User: The target is a bacterial nucleotidyltransferase.

Target sequence: MIHAGNNMTELTESKLVEITERLVHALHPKQVVLFGSHAWGQPHKDSDADLLVIVEKEGEPGYRLAQQAYRALYGVRYPCDVIVHTAEEVERAKQVKTSLLRRIVEQGRVLYG

Starting antibody Fv, numbered sequentially along each chain: VH: QVQLVQSGAEVKKPGSSVKVSCKASGGSISIFGISWVRQAPGQGLEWMGWIYPRRGKINYAQKFQGRVIITADESSNTAYMELNSLKSEDTAVYYCAKLVIFNGSRDPNSKIRFMNIWGQGTMVTVSS VL: DIVLTQTPLSLPVSLGDQASISCRSSQSLVDSGGNTHLHWYLQKPGQSPKLLIYKVSNRASGVPDRFSGSGSGTDFTLKISRVEAEDLGVYFCSQSLRGDYITFGAGTKLELK

Modelled complex:
């Protein structure tokens, strides 16, 4: 049975700094951006922290980078959903008005970069 | 866990230079900034400058512009601060500190900077 | 240039007292993104400074909840609800508004009566 502690249901500024530092350490990104309900919506107690990690270029396949991101966040006491893209992919996606990546870059909360 | 270990105390004559090292472990200086702060005996803290190797950026406090050189060597994971043309009022403890850069807003230029991990300090004494 | 004025410069206390330290800025510390660039450091005797609070009110890792920060714009306060012996030392406020110019207040020495 999952208990709802105060730290597990609230996305505080100090929690965002912890998440950001772990992702920066693991992936050496250009930018980290918070999106979704915590950035542009109405979060509720079960809302994940939705994170975009932008890297300069692919040194590894995208699925490996996502695995590294989740491994870096192991033990963080808040649920996170992480996607990883290259700066080049993000720039291409910004040319599409309806793309999620464009919305994230334009309306997300920048945590790093 | 990032740790910063600085080089040992130095005694210098006026007009000379000092170069203090700051070696990082538990993380790469290529991805976080290093700030330099000094404290004269019995005095407060005085920021000298920072380096952020990821972006190739260096900033110096105006007071030290022209006398201070801050560098980073990524291969040795070590930052350096060199202060030239030393005077007796440069007698101080010199600290390096890890610079955290964080935003949390929708404006990508809204960056806060604070120093969360500090080295042990290096006493530099300038005497004739 | 941004000047930070701390008051008092010396604060004698008894253990268990509440303590309050003020930092006033010559300019607003709020940037275009709504971040307020005011931080607090503690330097215990014979030690390096340590981060205590960042961005007005966020406690750094390991900082007890008897420390709290508040304020807005130009006026900021650090409070200690019950002073303990390990809290003795010099407290500095600091600003990082433009990033290329960091300044500190002169410090407030918290010491036993």
């Amino acid at each position: 049975m999952i208990h709802a502690g105060n730290n597990m249901t609230e996305l505080t500024e100090s929690k965002l700094v912890e998440i950001t530092e772990r992702l920066v350490h693991a992936l050496h990104p250009k930018q980290v951006v918070l999106f979704g309900s915590h950035a542009w919506g109405q979060p509720h107690k079960d809302s994940d922290a939705d994170l975009l990690v932008i890297v300069e270029k692919e040194g590894e396949p995208g699925y490996r980078l996502a695995q590294q991101a989740y491994r870096a966040l192991y033990g963080v006491r808040y649920p996170c959903d992480v996607i990883v893209h290259t700066a080049e992919e993000v720039e291409r996606a910004k040319q599409v008005k309806t793309s999620l990546l464009r919305r994230i870059v334009e309306q997300g909360r920048v945590l790093y970069g | 866990q990032v740790q910063l270990v600085q080089s040992g105390a130095e005694v210098k004559k006026p007009g000379s230079s000092v170069k203090v090292s700051c070696k990082a472990s538990g993380g790469s200086i290529s991805i976080f900034g290093i700030s330099w702060v000094r404290q004269a005996p019995g005095q407060g803290l005085e920021w000298m400058g920072w380096i952020y190797p990821r972006r190739g950026k260096i900033n110096y406090a105006q007071k030290f512009q022209g006398r201070v050189i801050i560098t980073a060597d990524e291969s040795s994971n070590t930052a350096y601060m060199e202060l030239n043309s030393l005077k007796s009022e440069d007698t101080a403890v010199y600290y390096c500190a890890k610079l955290v850069i964080f935003n949390g807003s929708r404006d990508p230029n809204s960056k806060i900077r604070f120093m969360n991990i500090w080295g042990q300090g290096t006493m530099v004494t300038v005497s004739s | 240039d941004i000047v930070l004025t701390q008051t008092p410069l010396s604060l004698p206390v008894s253990l268990g007292d509440q303590a309050s330290i003020s930092c006033r800025s010559s300019q607003s510390l709020v940037d275009s993104g709504g971040n307020t660039h005011l931080h607090w450091y503690l330097q215990k005797p014979g030690q390096s400074p340590k981060l205590l609070i960042y961005k007005v009110s966020n406690r750094a890792s390991g900082v007890p909840d008897r420390f709290s920060g508040s304020g807005s714009g130009t006026d900021f306060t650090l409070k200690i609800s019950r002073v303990e012996a390990e809290d003795l030392g010099v407290y500095f406020c600091s600003q990082s508004l433009r990033g290329d110019y960091i300044t500190f207040g002169a410090g407030t020495k918290l010491e036993l009566k």

Expert: All structures and binding outcomes here are computed predictions, not measurements.

User: What do VH I101L and VL Y54F do in the first trial?

Expert: They are predicted to strengthen binding, and the variant becomes the current lead. The starting antibody has no reliable pose. Now VL F54, a framework residue, rests against the target's helical E13, S14 and V17, while VH L101 in CDR-H3 only grazes target Y112. Losing the hydroxyl may ease packing on the helix, though neither mutation is tested alone.

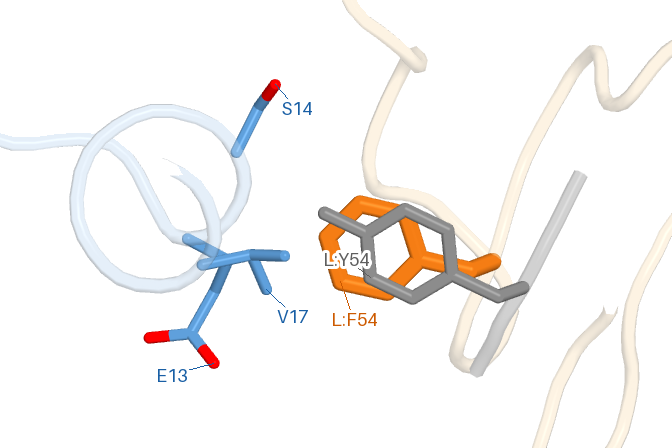
VL Y54F beside target E13, S14 and V17, with the old side chain gray, the new one orange and target residues blue. Here and below, any dashes link polar atoms that lie close in one sampled model; the text counts only contacts that most of the models share.

User: What about VH R55N, F102L and G104L?

Expert: Predicted affinity is higher, and all three carry forward. In CDR-H3, VH 102 shifts from target L16, V17 and L111 to V17, T20 and Y112. VH L104 keeps glycine's backbone hydrogen bonds to target R109 and V110, adding packing and a backbone bond with L111. The leucines may share this hydrophobic surface better. In CDR-H2, VH 55 loses a faint contact with target Y112, while VH R54 gains a hydrogen bond to it. VH N103 stops packing against target L111.

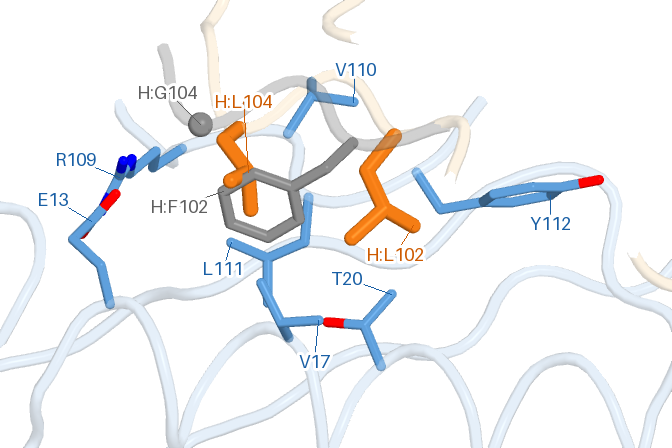
VH F102L and G104L with target V17, T20 and R109 through Y112.

User: And VH R54Q, L102V and P108H?

Expert: Predicted binding is much weaker, so the current lead stays. In it, VH R54 hydrogen-bonds to target Y112 and the H28 backbone, VH L102 lies against the hydrophobic surface, and VH P108 skims target G113. The variant cannot be placed reliably, but glutamine and valine may be too short to keep those contacts.

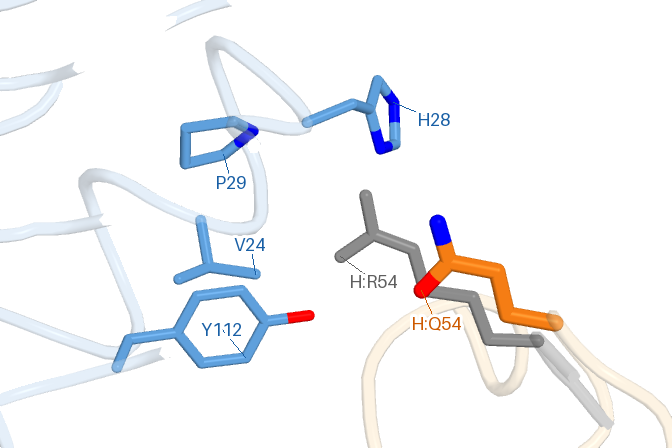
VH R54Q with target V24, H28, P29 and Y112.

User: How do VH R54W and VL K55S fare?

Expert: They are predicted to destabilize the complex greatly and are dropped. No dependable pose emerges. Tryptophan probably cannot reproduce arginine's hydrogen bonds, and serine cannot form the salt bridge that VL K55 in CDR-L2 makes with target E13.

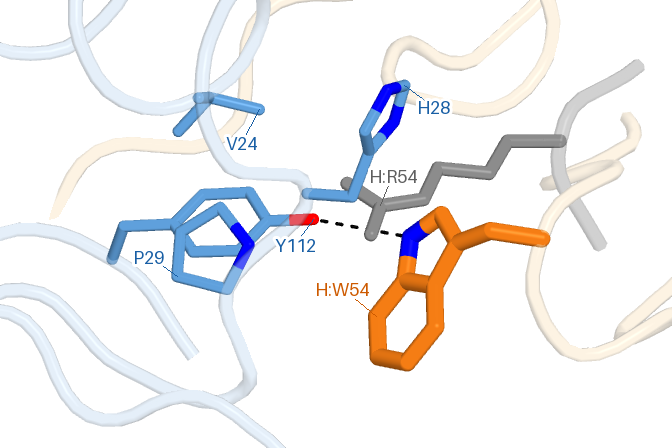
VH R54W near target H28, P29 and Y112.

User: What happens with VH L104D plus VL K55E and A60Y?

Expert: Predicted affinity is far lower, and the current lead stands. Without a trustworthy pose, I can only infer that aspartate suits target L111 poorly and that glutamate repels target E13. VL A60 only brushes target S14 in the lead, so tyrosine's effect is unclear.

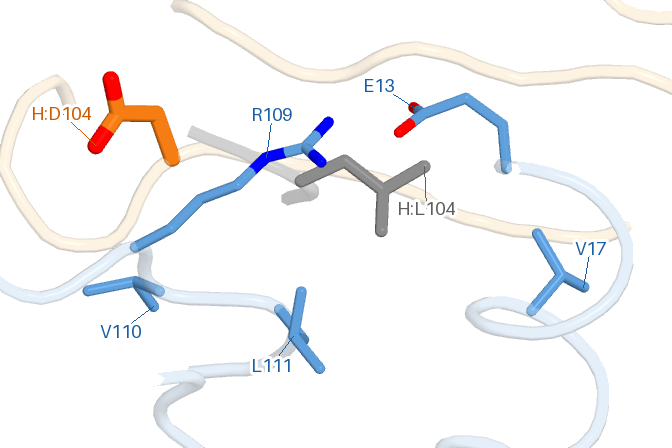
VH L104D laid onto the earlier pose, with target R109, V110 and L111.

User: What about VH P53L and D107N?

Expert: This pair is predicted to stabilize the complex and joins the current lead. Neither position, in CDR-H2 and CDR-H3 respectively, touches the target consistently before or after, and VH I31 loses its packing against target H25. The contacts do not explain the gain.

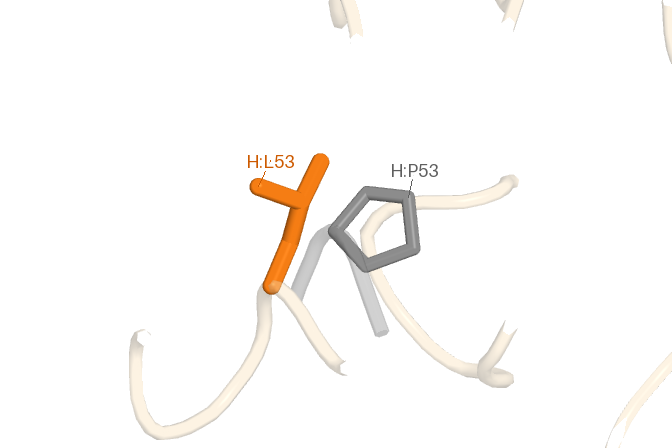
VH P53L, with no target residue close enough to draw.

User: And VH I31T with R106P?

Expert: They are predicted to weaken binding sharply, so neither is kept. VH 31 in CDR-H1 moves from target H28 to H25. VH R106 in CDR-H3 hydrogen-bonds to the backbone of target A39 and Q107, whereas proline merely grazes G108, R109 and V110. Proline donates no hydrogen bonds and may also distort the loop.

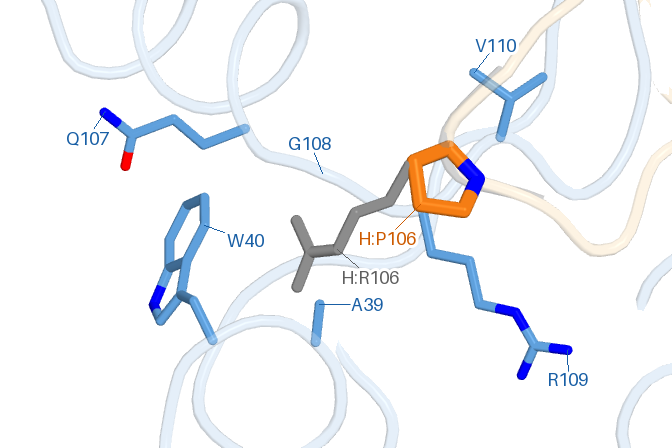
VH R106P with target A39 and Q107 through V110.

User: What do VH L101I and R113Y do?

Expert: Predicted binding is stronger, and both enter the current lead. VH 101 returns to isoleucine and still only brushes target Y112, while VH 113, also in CDR-H3, has no lasting target contact either way. The contacts offer no explanation, although the result suggests that leucine at VH 101 is dispensable.

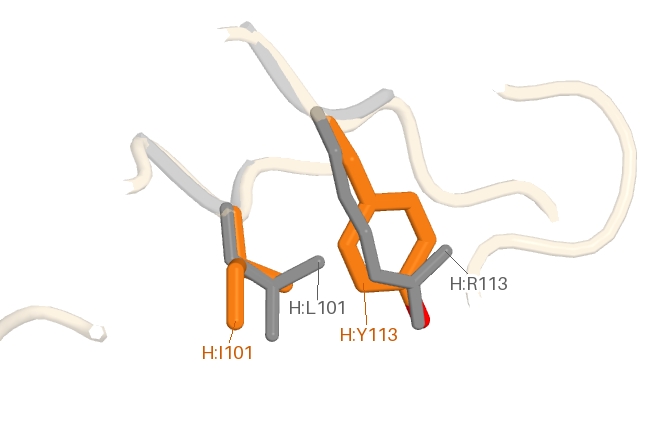
VH L101I and R113Y, with no target residue near enough to show.

User: How about VH Y52F and S105Y with VL F54L?

Expert: Predicted affinity falls steeply, and the set is discarded. In the current lead, VH Y52 skims target Y112, VH S105 pairs backbones with target V110, and VL F54 covers the helix. The variant has no reliable pose. A bulky tyrosine might disrupt the pairing, or leucine might cover the helix less well than a ring.

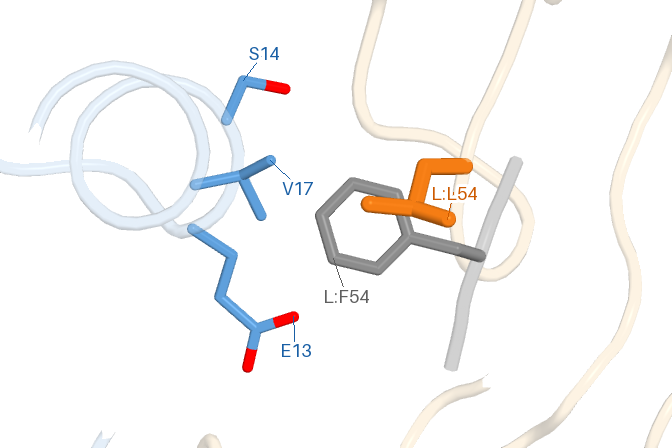
VL F54L beside target E13, S14 and V17.

User: And VH G27H, R54Y and L104V?

Expert: These are predicted to destabilize the complex severely, leaving the current lead unchanged. There, VH G27 in CDR-H1 hardly touches target H25. The variant's placement is uncertain, but tyrosine may forfeit arginine's bonds to the target H28 and P29 backbone, and valine may reach target L111 less well.

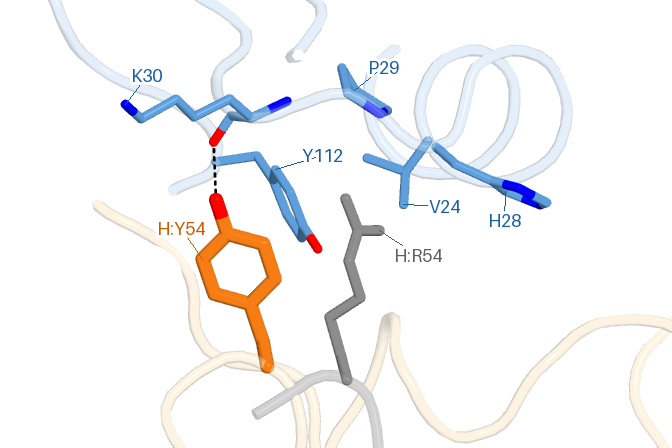
VH R54Y with target H28, P29, K30 and Y112.

User: What comes of VH R106N and VL K55Y?

Expert: Much weaker binding is predicted, so both are set aside. VH 106 trades its hydrogen bond to the target Q107 backbone for bonds to the G108 and V110 backbone. VL 55 gives up its salt bridge with target E13 and leans on target I2. The new contacts apparently fail to make up for the old.

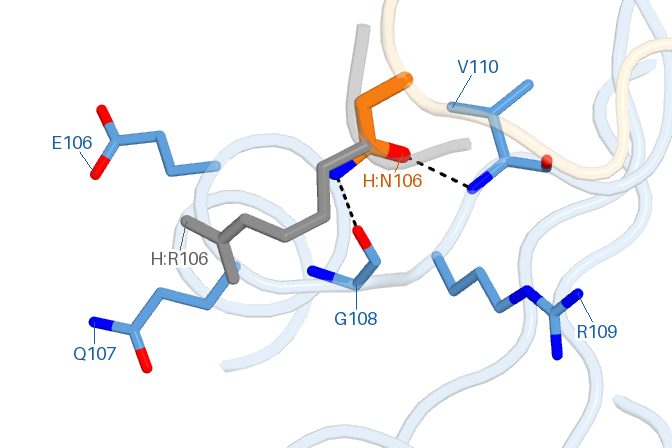
VH R106N with target E106 through V110.

User: What about VH R106P with VL F54Y?

Expert: The pair is predicted to weaken binding greatly and is not adopted. No credible pose remains. Proline cannot supply arginine's bond to target Q107, and the restored hydroxyl may fit poorly against target E13, S14 and V17. Both ideas agree with earlier trials, but neither mutation is isolated.

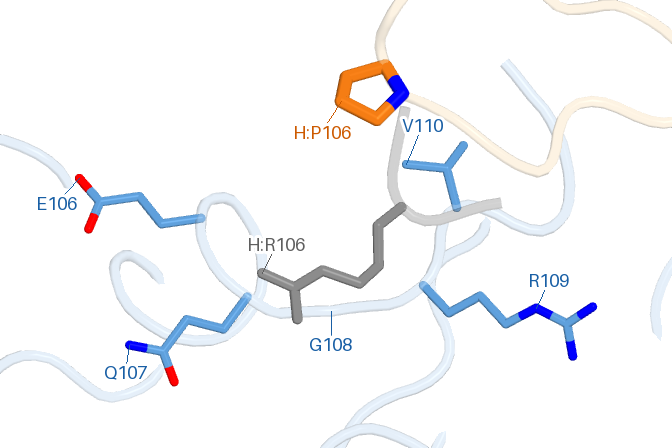
VH R106P laid onto the earlier pose, with target E106 through V110.

User: And VH L102F with L104G?

Expert: Predicted affinity is much lower, so the leucines stay. VH 102 exchanges packing against target V17 and Y112 for L16, V17 and L111. VH G104 keeps the bond to target R109 but loses the backbone pairing with V110 and L111 and the packing on L111. VH N103 also loses its packing against target Y112, though VL K55 gains some against E13. Because VH N55 is retained, this reversal shows that the leucines matter as a pair, perhaps by holding the loop against the target strand.

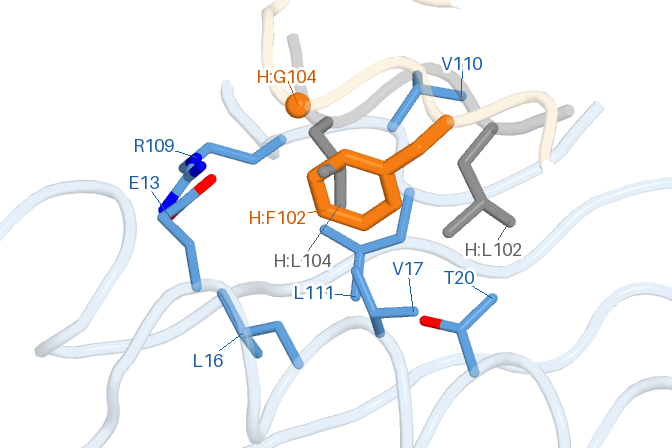
VH L102F and L104G with target L16, V17, R109, V110 and L111.

User: How do VH R54D and L104K fare?

Expert: They are predicted to destabilize the complex markedly, and the current lead remains. The variant cannot be positioned with confidence. Aspartate cannot donate arginine's hydrogen bonds to the target backbone, and lysine would bring a charge to where leucine meets target L111.

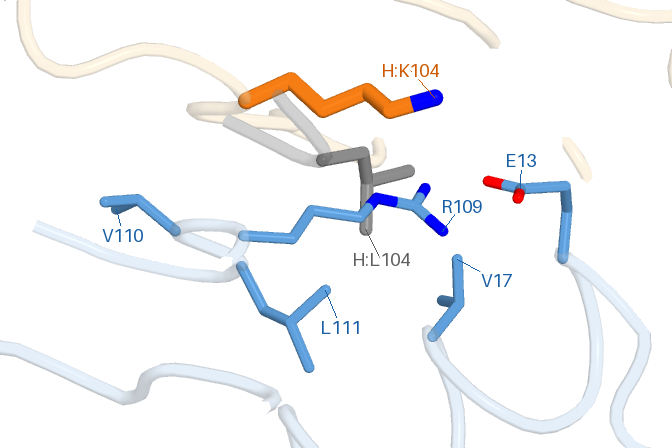
VH L104K near target V17, R109, V110 and L111.

User: What about VH I31T and S105G with VL N58L?

Expert: Predicted binding is far weaker, and none carries forward. In the current lead, VH I31 rests on target V24 and H28, VH S105 pairs with target V110, and VL N58 in CDR-L2 touches target E13. With no settled pose, possible causes include reduced hydrophobic packing, a looser CDR-H3 and a nonpolar side chain beside glutamate.

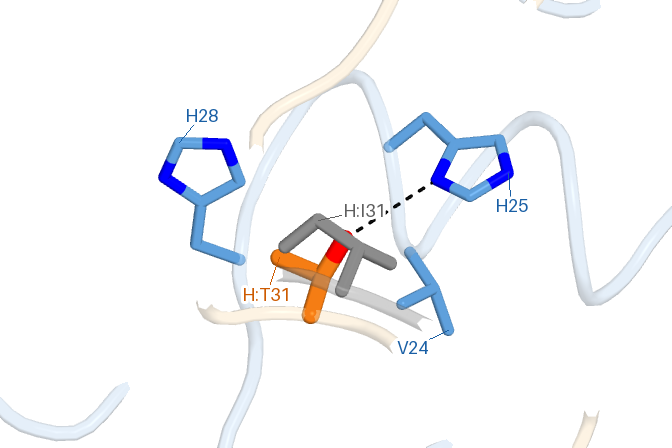
VH I31T with target V24, H25 and H28.

User: And VH R106S with N107D?

Expert: Predicted affinity is lower, so the current lead holds. Serine loses arginine's bond to the target Q107 backbone and only grazes R109, probably for lack of reach. VH 107 makes no consistent contact in either form, but this reverses part of an earlier gain and may contribute too.

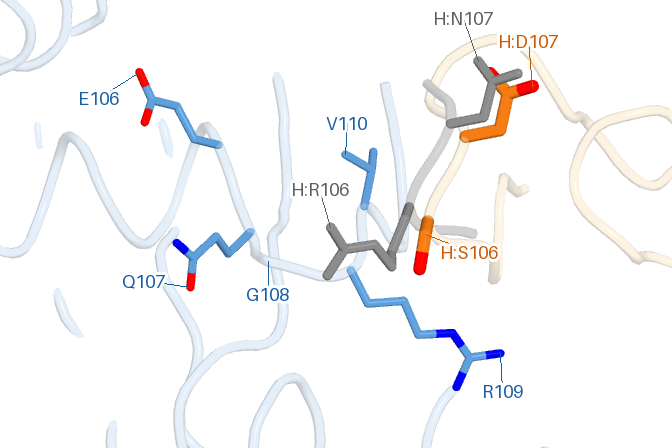
VH R106S and N107D with target E106 through V110.

User: Which design is best overall?

Expert: The lead from the eighth trial, with far stronger predicted binding than the start and a confidently modelled interface. It carries VH P53L, R55N, F102L, G104L, D107N and R113Y, plus VL Y54F.

Final design: VH: QVQLVQSGAEVKKPGSSVKVSCKASGGSISIFGISWVRQAPGQGLEWMGWIYLRNGKINYAQKFQGRVIITADESSNTAYMELNSLKSEDTAVYYCAKLVILNLSRNPNSKIYFMNIWGQGTMVTVSS VL: DIVLTQTPLSLPVSLGDQASISCRSSQSLVDSGGNTHLHWYLQKPGQSPKLLIFKVSNRASGVPDRFSGSGSGTDFTLKISRVEAEDLGVYFCSQSLRGDYITFGAGTKLELK

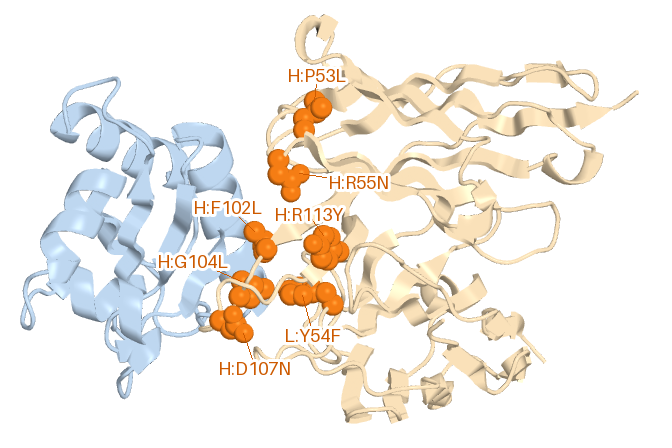
The final complex, with the target pale blue, the binder pale orange and side chains that differ from the start as orange spheres.

User: What does this target want from a binder?

Expert: The predictions favor a CDR-H3 whose backbone at VH 103 to 105 pairs with target V110 and L111, with leucines at VH 102 and 104 covering target V17, L111 and Y112. They also favor arginines at VH 54 and 106, long hydrogen-bond donors that reach the target backbone. Along the target helix, the preferred design places VL F54 against E13, S14 and V17, and hydrophobic VH I31 against V24. VL K55 and the untested VH K98 form salt bridges with target E13 and E21, respectively.

The predictions argue against charge or glycine at VH 104, replacing either arginine, and removing the positive charge at VL 55. Since every trial combines mutations, these preferences for individual positions remain inferences.